User: Which surface of Arabidopsis E3 ubiquitin-protein ligase RKP does this nanobody cover?

Target: KLHGDLDVSVSQREGISVVHHGVGPPIVGLEEFSICGDIRIVKPPLVLESLALFSSARANACIWKGKWMYEVALETSGIQQLGWATLACPFTDQKGVGDADDSYAFDGRRVSKWNKEAEPYGQSWVAGDVIGCCIDLNCDEIYFYRNGVSLGAAFTGIRKLGPGFGYYPAISLSQGERCELNFGAYPF

Starting nanobody: QVQLQESGGGLVQAGGSLRLSCTTSGFDFLHFAFSWFRQAPGEEREFVGAISWSGGETDYADSVKGRFTISRDNAKNTFYLQMNSLKTEDTAVYYCAADRGNEYTSPSEYSDWGQGTQVTVSS

Model: It covers strands and loops bearing the target's hydrophobic L53, F54 and W114, polar Q81 and Q94, acidic D99, and basic K95, R109 and R110. Numbering is sequential along each chain, without an antibody scheme. All structures and outcomes here are computed predictions, not lab measurements.

User: How does the binder mutant N102->W fare against the start?

Model: It is predicted to fare worse. N102, in CDR3, hydrogen-bonds to target R109. With tryptophan there is no reliable placement of the binder, so excess bulk is only a possible explanation.

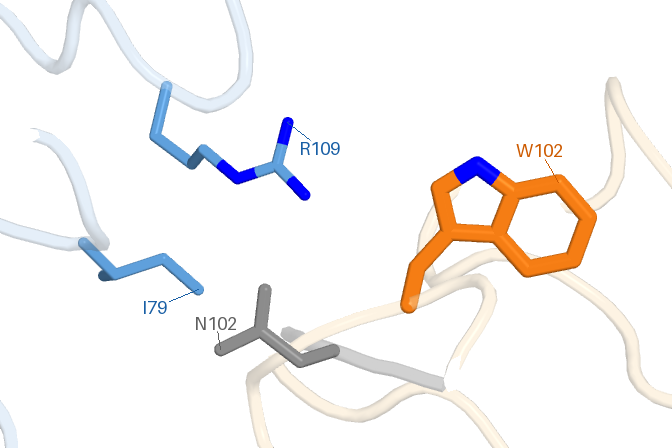
N102->W near target I79 and R109, with the old side chain gray, the new one orange and target residues blue. Here and below, any dashes link polar atoms that lie close in one sampled model; the text counts only contacts that most of the models share.

User: Is W53->E, in CDR2, a gain-of-affinity mutation?

Model: No, predicted affinity falls. Binder W53 rests against target R110, W114 and A118. The mutant's position is uncertain, but a negative charge near R110 apparently cannot replace the broad ring.

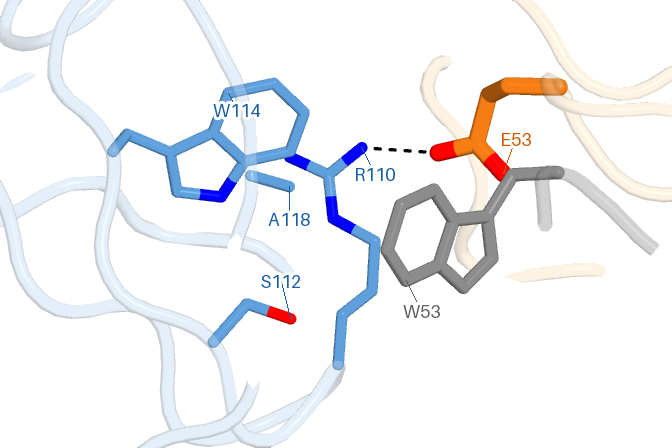
W53->E with target R110, S112, W114 and A118.

User: Does N102->Y push affinity up or down?

Model: Far up, in the prediction. Tyrosine keeps the hydrogen bond to target R109 and also lies against that residue, which plausibly explains the gain. This mutant becomes the working design.

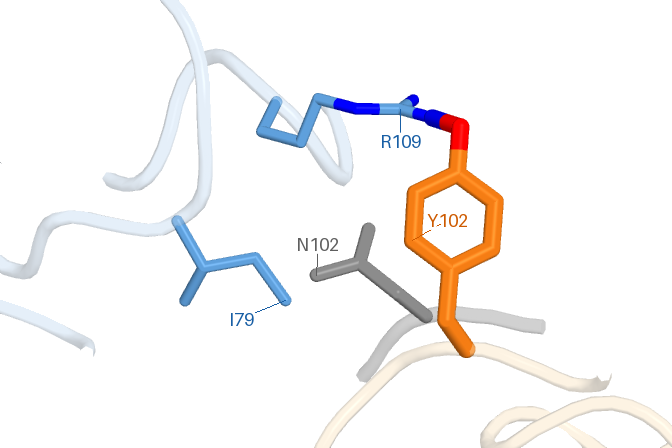
N102->Y with target I79 and R109.

User: Does Y102->M hold the target more firmly than the working design?

Model: No, about as firmly, as modelled. Methionine loses the hydrogen bond to target R109 but retains the packing, while binder L30 gains packing against target W114, and binder H31 against target R110. This suggests that packing matters more here than the bond, provided the side chain fits, as tryptophan may not. Y102 stays.

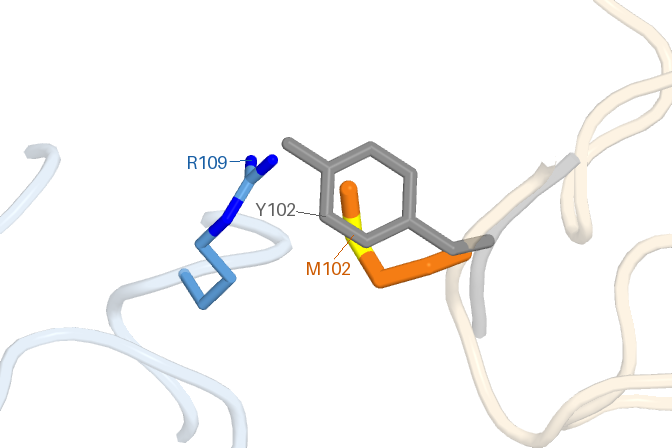
Y102->M beside target R109.

User: Is the CDR1 mutant F32->W a stronger or weaker binder?

Model: Much weaker, by prediction. Binder F32 only grazes target Q94, and the tryptophan mutant has no dependable pose. The double ring may be too large for this spot.

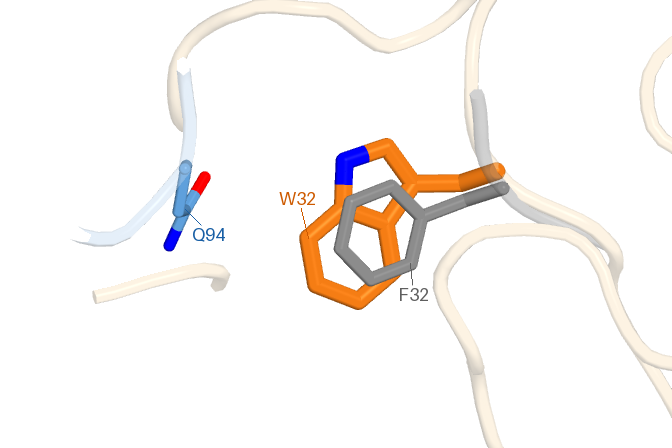
F32->W beside target Q94.

User: Does F32->Y tighten or loosen the modelled complex?

Model: It tightens it. The glancing contact with target Q94 becomes packing and a hydrogen bond, probably because the added hydroxyl reaches this polar residue without widening the ring. Y32 joins the working design.

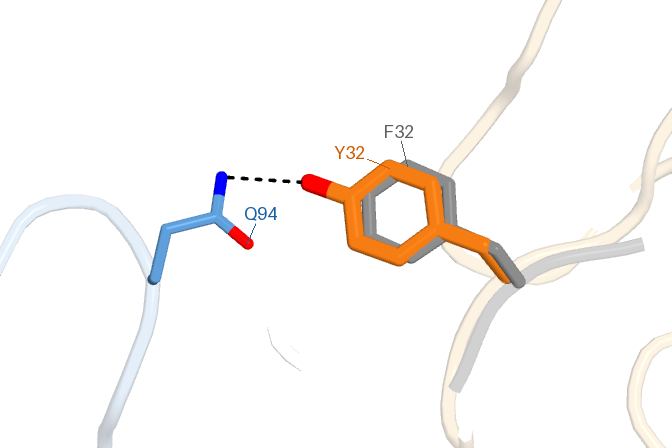
F32->Y beside target Q94.

User: How does H31->N + D112->E fare against the working design?

Model: It is predicted to fare worse, and neither mutation is kept. In CDR1, asparagine preserves histidine's hydrogen bonds to target D99 and R110 and its contact with W114, but stops packing against D99. In CDR3, E112 brushes target L53, where D112 has no lasting contact. Elsewhere, binder V2 gains packing with target Q94, and binder L30 loses it with target E117. Reduced packing may be the cost, but neither mutation can be blamed alone.

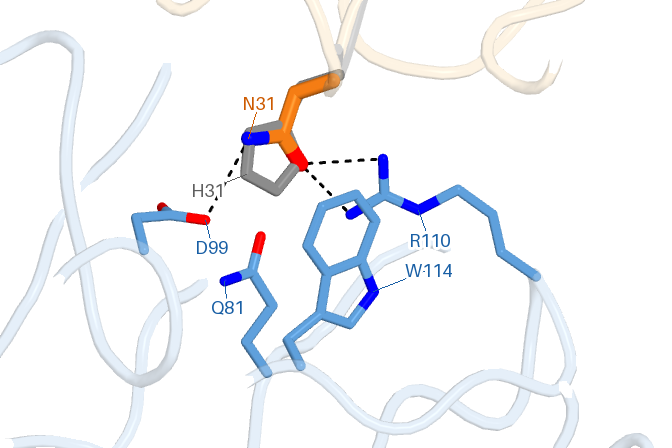
H31->N with target Q81, D99, R110 and W114.

User: Does H31->R + R100->Q bring a gain in affinity?

Model: No, computed affinity drops sharply. Binder R100, in CDR3, forms a salt bridge with target D99, lies against F54, and hydrogen-bonds to Q81 and the backbone of Q94. Binder H31 also bonds to target D99. Replacing both probably dismantles this polar network, though the mutant cannot be placed with confidence and the two effects cannot be separated.

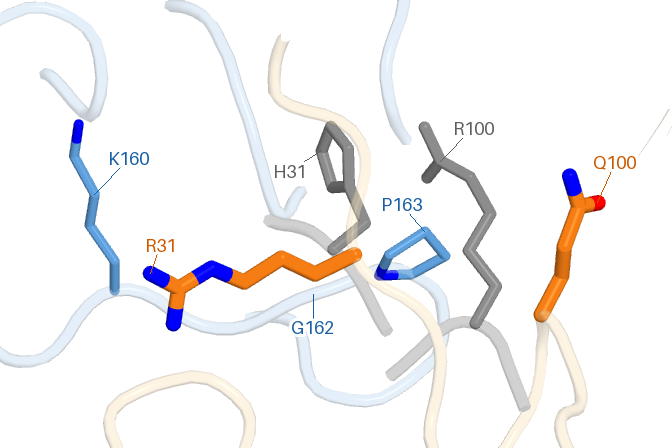
H31->R + R100->Q, with the old binder laid onto the new pose and target K160, G162 and P163 drawn.

User: Does S111->V + D112->F move affinity up or down?

Model: Up, according to the prediction. In the working design, S111 only skims target L53 and D112 makes no steady contact. Both new CDR3 side chains pack against that leucine, whose nonpolar surface should suit them better than serine and aspartate. They are carried forward and share the credit.

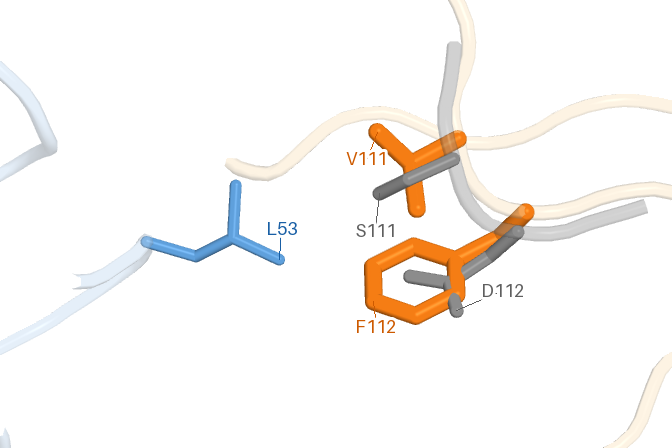
S111->V + D112->F beside target L53.

User: Does G101->N, in CDR3, leave the target bound more firmly?

Model: No, far less firmly in the model. Glycine lightly touches target I79 and R110, and asparagine does little more with I79 and R109. Nearby, binder R100 loses its hydrogen bond to target Q81 and its salt bridge with D99, and binder Y102 loses a hydrogen bond it now makes to the backbone of target I79. New contacts from binder H31 to target Q81 and R110, and from binder W53 to target S112, do not compensate. Glycine likely lets the loop seat its neighbours.

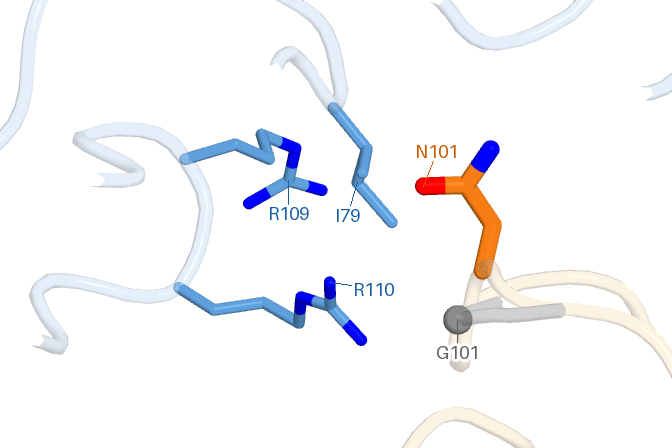
G101->N with target I79, R109 and R110.

User: Is Y32->H + V111->S stronger or weaker than the working design?

Model: It is expected to be much weaker. It removes both the tyrosine bonded to target Q94 and the valine against target L53. No trustworthy pose emerges to show what the replacements do, and either loss could dominate.

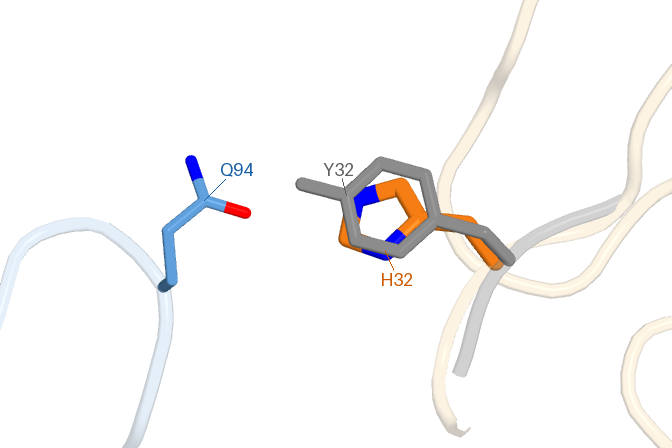
Y32->H beside target Q94.

User: Does W53->D tighten or loosen the complex?

Model: It greatly loosens the modelled complex. The mutant's placement is unresolved, but aspartate, like glutamate, presumably lacks the surface that tryptophan spreads over target R110, W114 and A118.

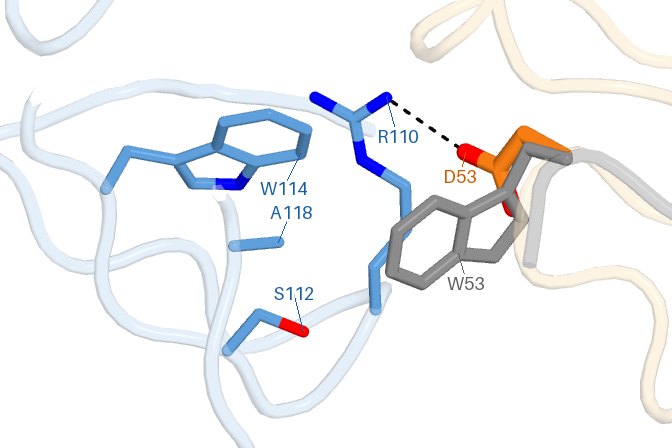
W53->D with target R110, S112, W114 and A118.

User: How does W53->H compare with the working design?

Model: It is predicted to fare far worse, again without a reliable pose. Histidine is aromatic but smaller and more polar than tryptophan. Together with the acidic mutants, this points to lost packing against target R110, W114 and A118 rather than charge alone.

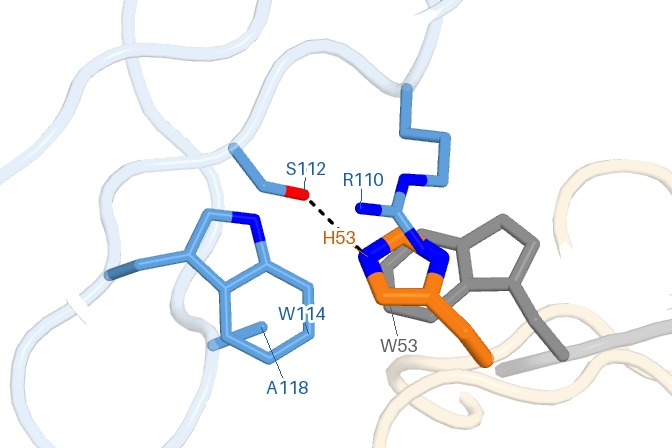
W53->H with target R110, S112, W114 and A118.

User: Is F27->Y, in CDR1, a gain-of-affinity mutation?

Model: No, predicted affinity falls steeply. Binder F27 hardly reaches target Q94, whereas tyrosine packs against it and hydrogen-bonds to the backbone of target D93. Binder R100 gains contacts with target I79 and R110, and binder Y102 a hydrogen bond to target R109. Binder D28 loses its packing with target Q94 but escapes the like charge of D99, and binder L30 leaves target E117. These contacts do not explain so large a drop.

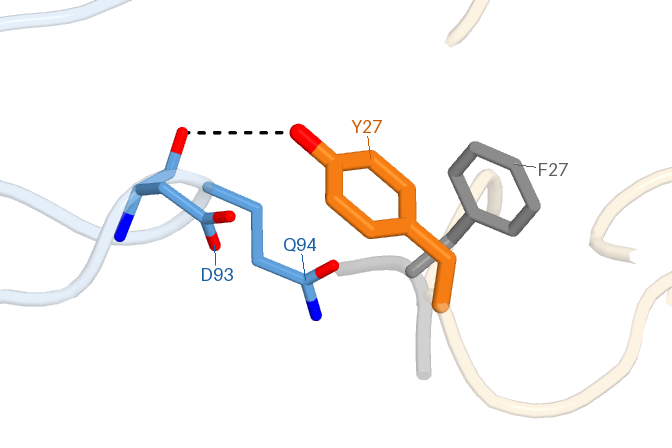
F27->Y with target D93 and Q94.

User: Which design ranks best overall?

Model: The one carrying F32->Y + N102->Y + S111->V + D112->F. It is predicted to bind far better than the start, with a confidently modelled interface.

Final nanobody: QVQLQESGGGLVQAGGSLRLSCTTSGFDFLHYAFSWFRQAPGEEREFVGAISWSGGETDYADSVKGRFTISRDNAKNTFYLQMNSLKTEDTAVYYCAADRGYEYTSPSEYVFWGQGTQVTVSS

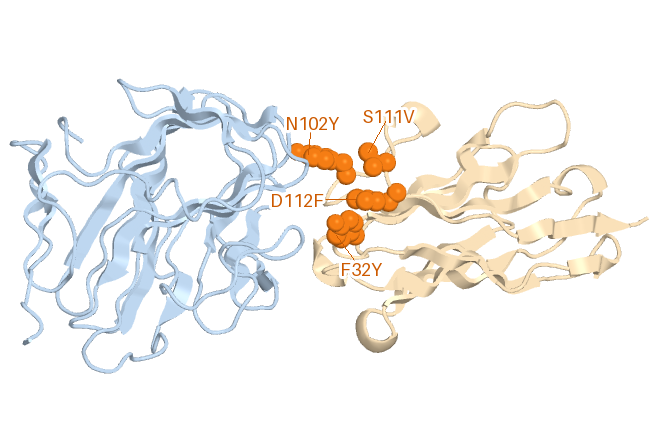
The whole final complex, target pale blue and binder pale orange, with side chains that differ from the start as orange spheres.

User: What does this target want from a binder?

Model: The predictions favor a polar centre surrounded by packing. Binder H31 and R100 bond to target D99 and its neighbours, with glycine at 101 apparently keeping R100 in place. Around them, the binder does best with tryptophan at 53 over target R110, W114 and A118, tyrosine at 32 against target Q94, tyrosine or methionine at 102 along target R109, and the hydrophobic pair V111 and F112 on target L53.

They disfavor acidic residues or histidine at binder position 53, tryptophan at 32 or 102, asparagine at 101, and replacing H31 and R100 together. They also prefer phenylalanine to tyrosine at 27, so an added hydrogen bond does not by itself mean better predicted binding.